Student: What chemical problem does this site pose for a binder?

Tutor: It mixes greasy leucine, methionine and phenylalanine side chains with arginines, glutamates and polar amides. A binder has to cover the nonpolar patches while giving the polar groups partners in place of water.

Student: The target is a putative ABC transport system ATP-binding protein from Saccharopolyspora: MSGGIPVSGGAVVSRVTKRFGRPGRETTALDSVDLRIAPGRFTTVIGAANSGKSVLMRCLAGLERPTSGAVFVEGTDLASLGELDLTEFRRERIGMLFQQSNLLPELTALDNVLLPFDIAGTRPDPALLEQVLDVLAVRDLLEQRPTRMSPSERHRIALARILAQQPDIVLADEPMKSLDAVTARHLLRILRRCCTEFGRTVVLFSADSTSAAYSDRIVSLKSGRVTNDQERPADCPCCPDGGVPEIA

The starting binder is a nanobody, numbered sequentially along its chain: QVQLQESGGGLVQAGGSLRLSCAASGGTFNSPIMGWFRQAPGKEREFVAASFWNLGSTYYADSVRGRFTISRDNAKNTVYLEMNSLKPEDTAVYYCAAYRPGGDYFFLEEEYGFWGQGTQVTVSS

Modelled complex:
Amino acid sequence: MSGGIPVSGGAVVSRVTKRFGRPGRETTALDSVDLRIAPGRFTTVIGAANSGKSVLMRCLAGLERPTSGAVFVEGTDLASLGELDLTEFRRERIGMLFQQSNLLPELTALDNVLLPFDIAGTRPDPALLEQVLDVLAVRDLLEQRPTRMSPSERHRIALARILAQQPDIVLADEPMKSLDAVTARHLLRILRRCCTEFGRTVVLFSADSTSAAYSDRIVSLKSGRVTNDQERPADCPCCPDGGVPEIA
Amino acid sequence: QVQLQESGGGLVQAGGSLRLSCAASGGTFNSPIMGWFRQAPGKEREFVAASFWNLGSTYYADSVRGRFTISRDNAKNTVYLEMNSLKPEDTAVYYCAAYRPGGDYFFLEEEYGFWGQGTQVTVSS
Repeated sequence: MSGGIPVSGGAVVSRVTKRFGRPGRETTALDSVDLRIAPGRFTTVIGAANSGKSVLMRCLAGLERPTSGAVFVEGTDLASLGELDLTEFRRERIGMLFQQSNLLPELTALDNVLLPFDIAGTRPDPALLEQVLDVLAVRDLLEQRPTRMSPSERHRIALARILAQQPDIVLADEPMKSLDAVTARHLLRILRRCCTEFGRTVVLFSADSTSAAYSDRIVSLKSGRVTNDQERPADCPCCPDGGVPEIA
Repeated sequence: QVQLQESGGGLVQAGGSLRLSCAASGGTFNSPIMGWFRQAPGKEREFVAASFWNLGSTYYADSVRGRFTISRDNAKNTVYLEMNSLKPEDTAVYYCAAYRPGGDYFFLEEEYGFWGQGTQVTVSS
């Protein structure tokens, strides 16, 4: 096709089952999960410990091979990729934000943002990098080392590192865990801006249902199964401006 | 074909020290990141340390920071892990690994393409 029809982004989890352990002693972490993640939207997957949410995130990132079923990210069946291609796919298409920022303490904040490019022998899009630094409000931090930064600042630098790579989807695993409520709300608003300002697909995995106030869609996961999947109401009672909590 | 061989493991008393070596053979070795992982009995393999040869930087898991030191001798195609102030919870098989080209997440074992066979470290109380 000469120009191609724009391919819809996002992700599809199709009847994914994941079992661990030896035959006869297997534990089922995911049990025939069906889930469609809309491109450019913020989806929260709510689940307690042992709900399977971390395993689901790992399947979406290609870090865990399903026992059965399929995972598609941006139209690509992850099972069709060998290990080298899958590693490169993650680098190019999938951003992962973890509870810890995983910044190198010996590097400045800017050097941390540029680290993936240095490893790959490439350069970031300079216009995008400028936009990322502005939106995340990290320009004053660029010469500092992580030990001199707050947890919120470290997460913003980690997110800058991710966004500079132009991922299609950002997967966030409990990034607010152990943060105070004010800091957690700030991070959630920043994740929302990944969708609204950068057009990225965001999937947040969290045990805390209050985080759902920032997402477009809420998916509940329990004992490895999707138990609820609904759009978030347009007007949140705690959010006078239509779903974005006020900051002081 | 590049092969990695760990050595230097053994039995040591708590508070003691060991130095592990990981020698590459079978060709030119030019991975930008070399890492150490460990697996305690009944547990999943976990990240220990990484050395970024072209950046001169290192990164350590919280559990070993300040006690372990990773270093690399590119002329000998060898990576070292100096382990000090050893604790019984450091008991594990230690694996050396070379980072896969194009990878981005140095703390994830899935991003490493070449692995040694492991060397046992046992720390007695």

Tutor: All structures and outcomes here are computed, so they are plausible but untested by experiment. We compare each mutant with the template, the best design so far.

Student: For binding, is L108V in CDR3 an upgrade or a downgrade?

Tutor: A large predicted downgrade. Binder Leu108 packs against target Leu63, and with valine there is no reliable pose. Valine is shorter and branches near the backbone, so it may not reach that nonpolar surface.

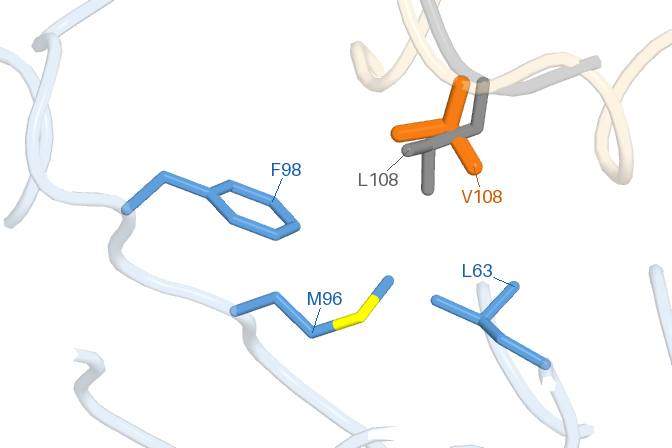
L108V near target Leu63, Met96 and Phe98, with the old side chain gray, the new one orange and target residues blue. Only one of the repeated predictions is pictured each time, with dashes for its possible hydrogen bonds; only those that persist from model to model count as bonds in the text.

Student: Can F106Y, also in CDR3, be regarded as beneficial?

Tutor: No, it is predicted to be very detrimental. Binder Phe106 rests on target Leu104, while the mutant cannot be placed with confidence. The added hydroxyl may be crowded or buried without a partner.

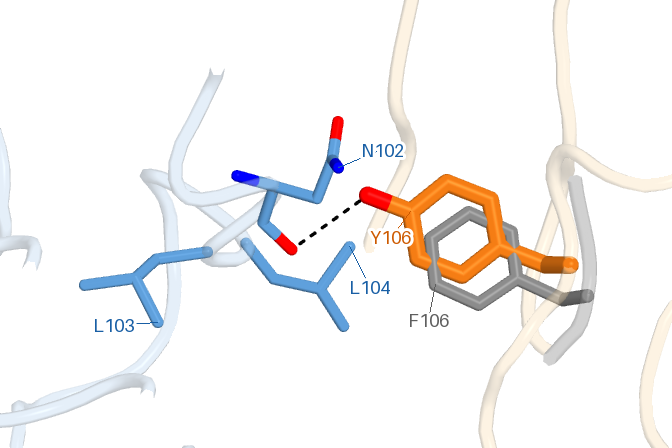
F106Y near target Asn102, Leu103 and Leu104.

Student: Should I expect N54T+E111R to boost binding?

Tutor: No, expect a steep decline, with no dependable pose. Binder Asn54 in CDR2 only grazes target Asp118, but Glu111 in CDR3 forms a salt bridge with target Arg90. Reversing that charge plausibly causes repulsion, though the two mutations are not tested separately.

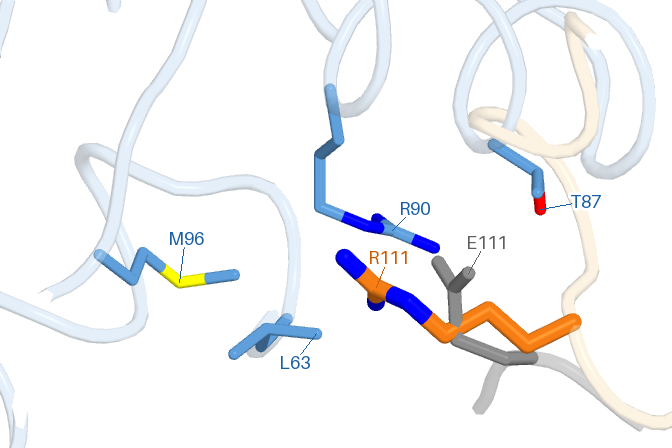
E111R, laid onto the earlier design's pose, near target Leu63, Thr87, Arg90 and Met96.

Student: Is D104S+F107Y in CDR3 expected to increase affinity?

Tutor: Yes, an increase is expected, and this becomes the template. Binder Ser104 keeps the aspartate's hydrogen bond to target Gln165 and packs against Arg91 instead of Pro116. Binder Tyr107 covers target Phe98 and Asn102, as phenylalanine does. Elsewhere, binder Tyr59, Phe106 and Glu111 gain packing on target Leu103, Leu115 and Thr87, respectively. A small neutral residue at 104 may let the loop settle closer, but neither mutation can be credited alone.

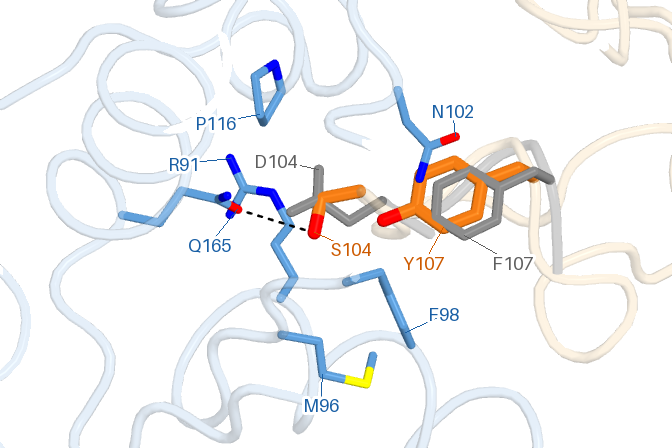
D104S+F107Y near target Arg91, Met96, Phe98, Asn102, Pro116 and Gln165.

Student: What's the likely effect of Y105S, in the same loop?

Tutor: Likely a large loss in binding. Binder Tyr105 packs on target Arg90 and Met96 and hydrogen-bonds to the backbone of Ile94 and Met96, in a strand. Serine leaves the pose uncertain. It still has a hydroxyl, but presumably lacks the reach and the packing surface of the ring.

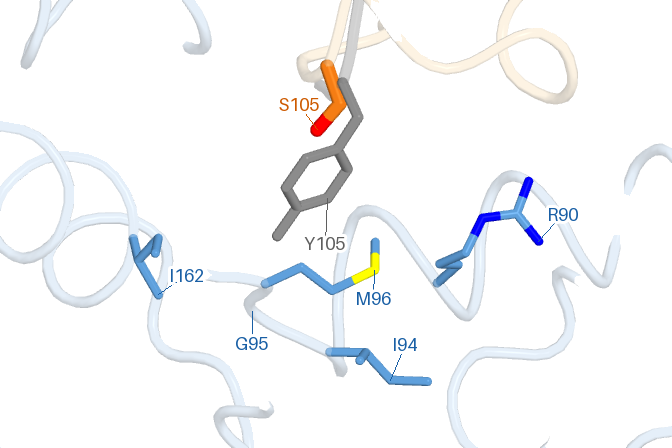
Y105S near target Arg90, Ile94, Gly95, Met96 and Ile162.

Student: Describe the change in predicted affinity from S104V.

Tutor: Predicted affinity falls. Valine gives up serine's hydrogen bond to target Gln165 and its packing on Arg91, touching Leu115, Pro116 and Arg161 instead. Binder Ile33, Phe52 and Tyr59 also lose packing on target Ile119, Leu115 and Leu103, respectively. New nonpolar contact apparently does not repay those losses.

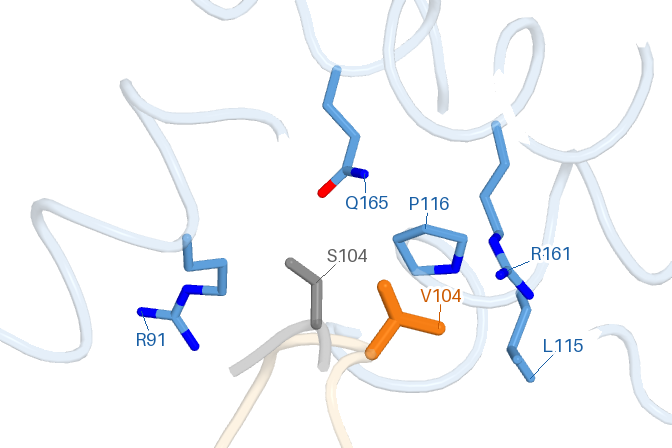
S104V near target Arg91, Leu115, Pro116, Arg161 and Gln165.

Student: Is Y99F in CDR3 an upgrade or a downgrade?

Tutor: A predicted upgrade, and it joins the template. Either ring packs on target Ile119, and binder Glu111 loses its touch on target Thr87, so the contacts do not explain the gain. Perhaps a ring without a hydroxyl suits an isoleucine neighbor better.

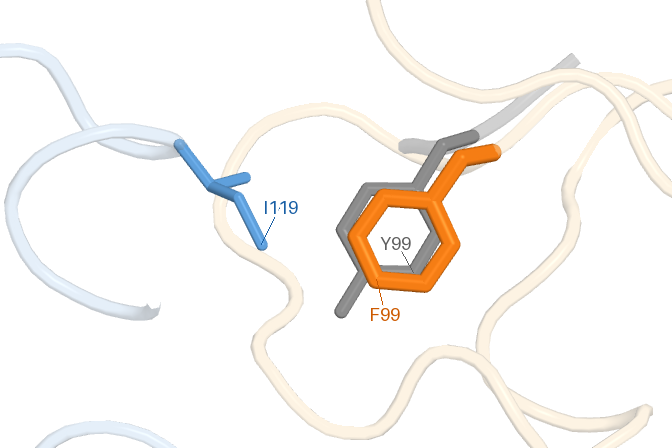
Y99F beside target Ile119.

Student: Can F106L be regarded as beneficial for engaging the target?

Tutor: No, the model finds it highly detrimental. Binder Phe106 spans target Asn102, Leu104 and Leu115, whereas leucine reaches only Leu104. In CDR2, Thr58 loses its hydrogen bond to target Glu106, and Tyr59 loses its hydrogen bond and packing with target Asn102 while gaining contact with Pro105. Together with F106Y, this suggests a space fitted to a plain aromatic ring.

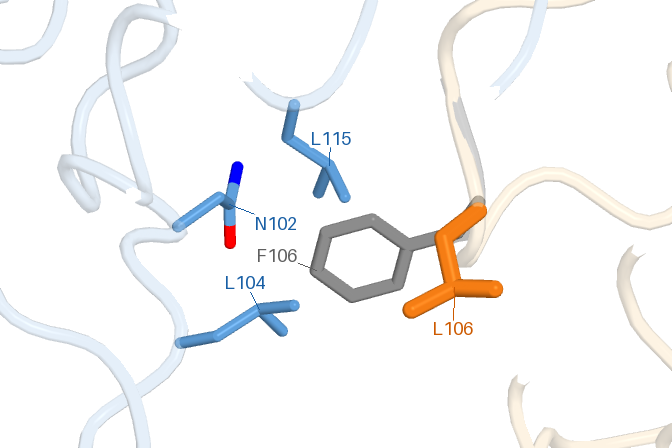
F106L near target Asn102, Leu104 and Leu115.

Student: Should I expect S57A in CDR2 to boost binding?

Tutor: Yes, a boost is predicted, and the template takes it on. Serine and alanine alike just brush target Leu104, Glu106 and Leu107, so no new contact accounts for it. Shedding a hydroxyl near leucines might make burial easier.

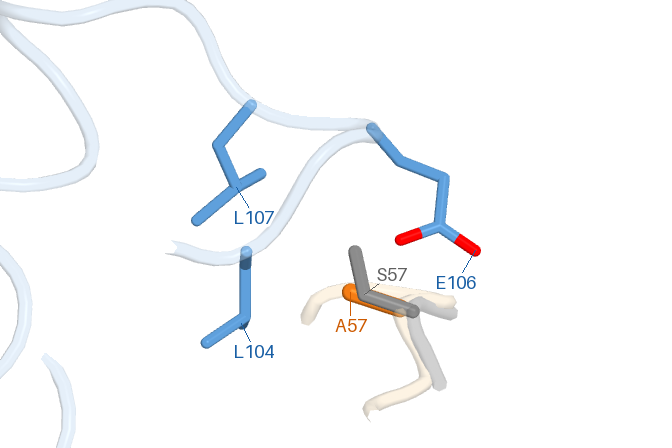
S57A near target Leu104, Glu106 and Leu107.

Student: Is Y59L+R100K, spanning CDR2 and CDR3, expected to increase affinity?

Tutor: No, a decrease is expected. Binder Leu59 still packs on target Asn102 and Leu104, but lacks tyrosine's hydrogen bond to Asn102 and its contact with Leu103. Binder Lys100 gains a salt bridge to target Glu83 and still touches Thr87, but loses arginine's hydrogen bond to Thr87 and packing on Leu84. Both sit near the like charge of target Arg90. Binder Leu55 also leaves target Asp118. The salt bridge seems insufficient compensation, although the blame cannot be divided between the mutations.

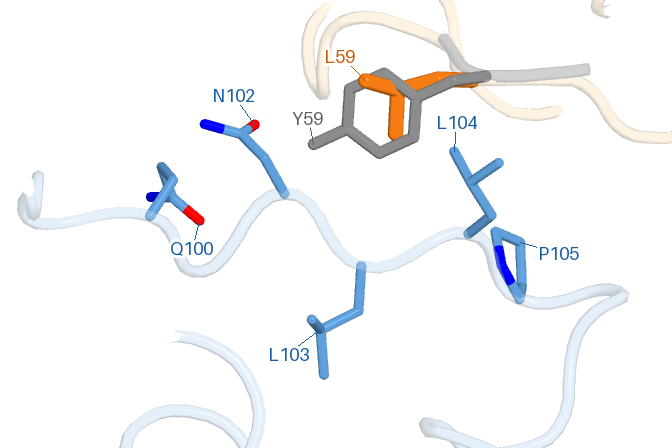
Y59L near target Gln100, Asn102, Leu103, Leu104 and Pro105.

Student: What's the likely effect of E110N in CDR3?

Tutor: Likely no real change in binding, so the template stands. Binder Asn110 trades glutamate's salt bridge with target Arg58 for a hydrogen bond to the backbone of Leu63, and keeps packing on that leucine. Elsewhere, binder Ala57 gains contact with target Glu106, Leu55 leaves target Asp118, and Arg100 moves away from target Arg90. These exchanges may roughly cancel.

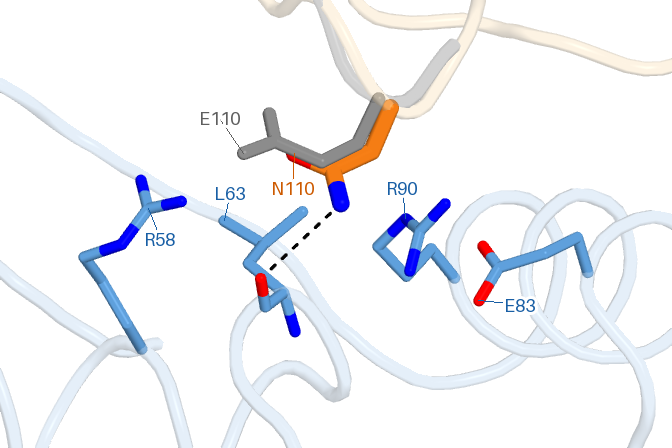
E110N near target Arg58, Leu63, Glu83 and Arg90.

Student: How does predicted affinity change with G102S in CDR3?

Tutor: Predicted affinity holds steady. Binder Gly102 hydrogen-bonds through its backbone to target Arg91. Serine loses that bond but packs on target Glu88, while binder Glu111 gains packing on target Thr87 and Arg90. It looks like an even trade.

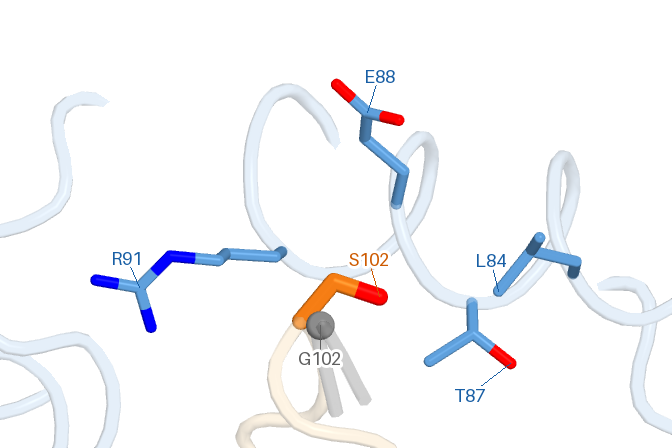
G102S near target Leu84, Thr87, Glu88 and Arg91.

Student: Is G102Q an upgrade or a downgrade?

Tutor: Neither; the prediction is a sideways move. Glutamine retains the backbone bond to target Arg91 and adds packing on Glu88. That extra contact seems worth little, perhaps because it is exposed to water.

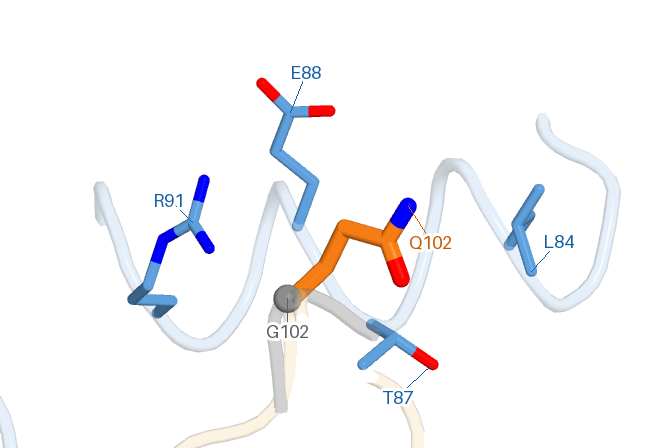
G102Q near target Leu84, Thr87, Glu88 and Arg91.

Student: Can G102L be regarded as beneficial?

Tutor: No, it is predicted to be inconsequential. Leucine also rests on target Glu88, without the bond to Arg91. Binder Ala57 gains contact with target Glu106, while Leu55 and Arg100 lose packing on target Asp118 and Leu84, respectively. This position appears to have room for varied side chains without rewarding them, and the template keeps glycine.

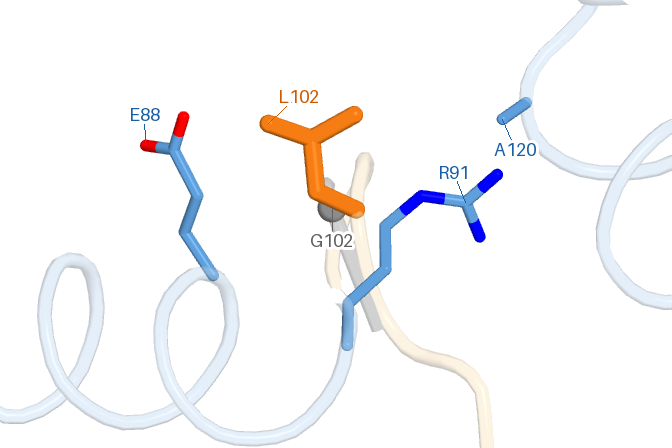
G102L near target Glu88, Arg91 and Ala120.

Student: Should I expect G103M, next door, to boost binding?

Tutor: No, expect a sharp decline. Binder Gly103 lies lightly against target Thr87, Arg91 and Ile119. Methionine packs on Thr87 and Arg91, but binder Phe106 loses target Leu115, Leu55 loses target Asp118, and Arg100 shifts away from target Arg90. The bulk may displace the loop, or the loop may need glycine's backbone freedom.

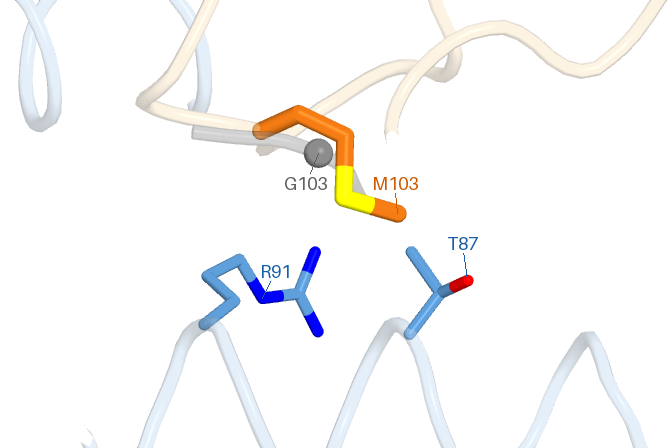
G103M near target Thr87 and Arg91.

Student: Which design comes out best overall?

Tutor: The one carrying S57A+Y99F+D104S+F107Y, predicted to bind far better than the start and with a confidently modelled interface: QVQLQESGGGLVQAGGSLRLSCAASGGTFNSPIMGWFRQAPGKEREFVAASFWNLGATYYADSVRGRFTISRDNAKNTVYLEMNSLKPEDTAVYYCAAFRPGGSYFYLEEEYGFWGQGTQVTVSS

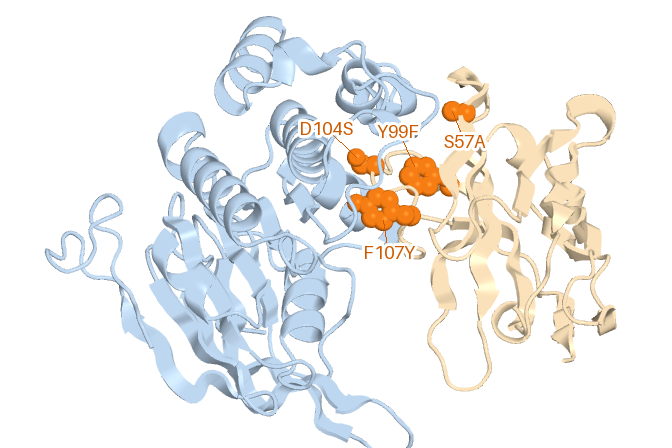
The final complex, with the target pale blue, the binder pale orange and side chains that differ from the start as orange spheres.

Student: So what does this target want from a binder?

Tutor: The predictions favor a closely fitted CDR3 core. That means binder Tyr105 bonding to the target's strand backbone, Phe106 against target Leu104 and Leu115, and Leu108 against target Leu63, Met96 and Phe98. Around it, they favor a small hydrogen-bonding residue at 104 facing target Gln165, in company with Tyr107, and hydroxyl-free phenylalanine at 99 and alanine at 57.

They also support keeping binder Tyr59, Arg100 and an acidic Glu111 opposite target Arg90, though that evidence comes from paired mutations. Binder positions 102 and 110 tolerate the changes tried. Avoid shrinking the core side chains, adding a hydroxyl at 106, putting valine at 104 or adding bulk at Gly103, even when the mutation offers new contacts.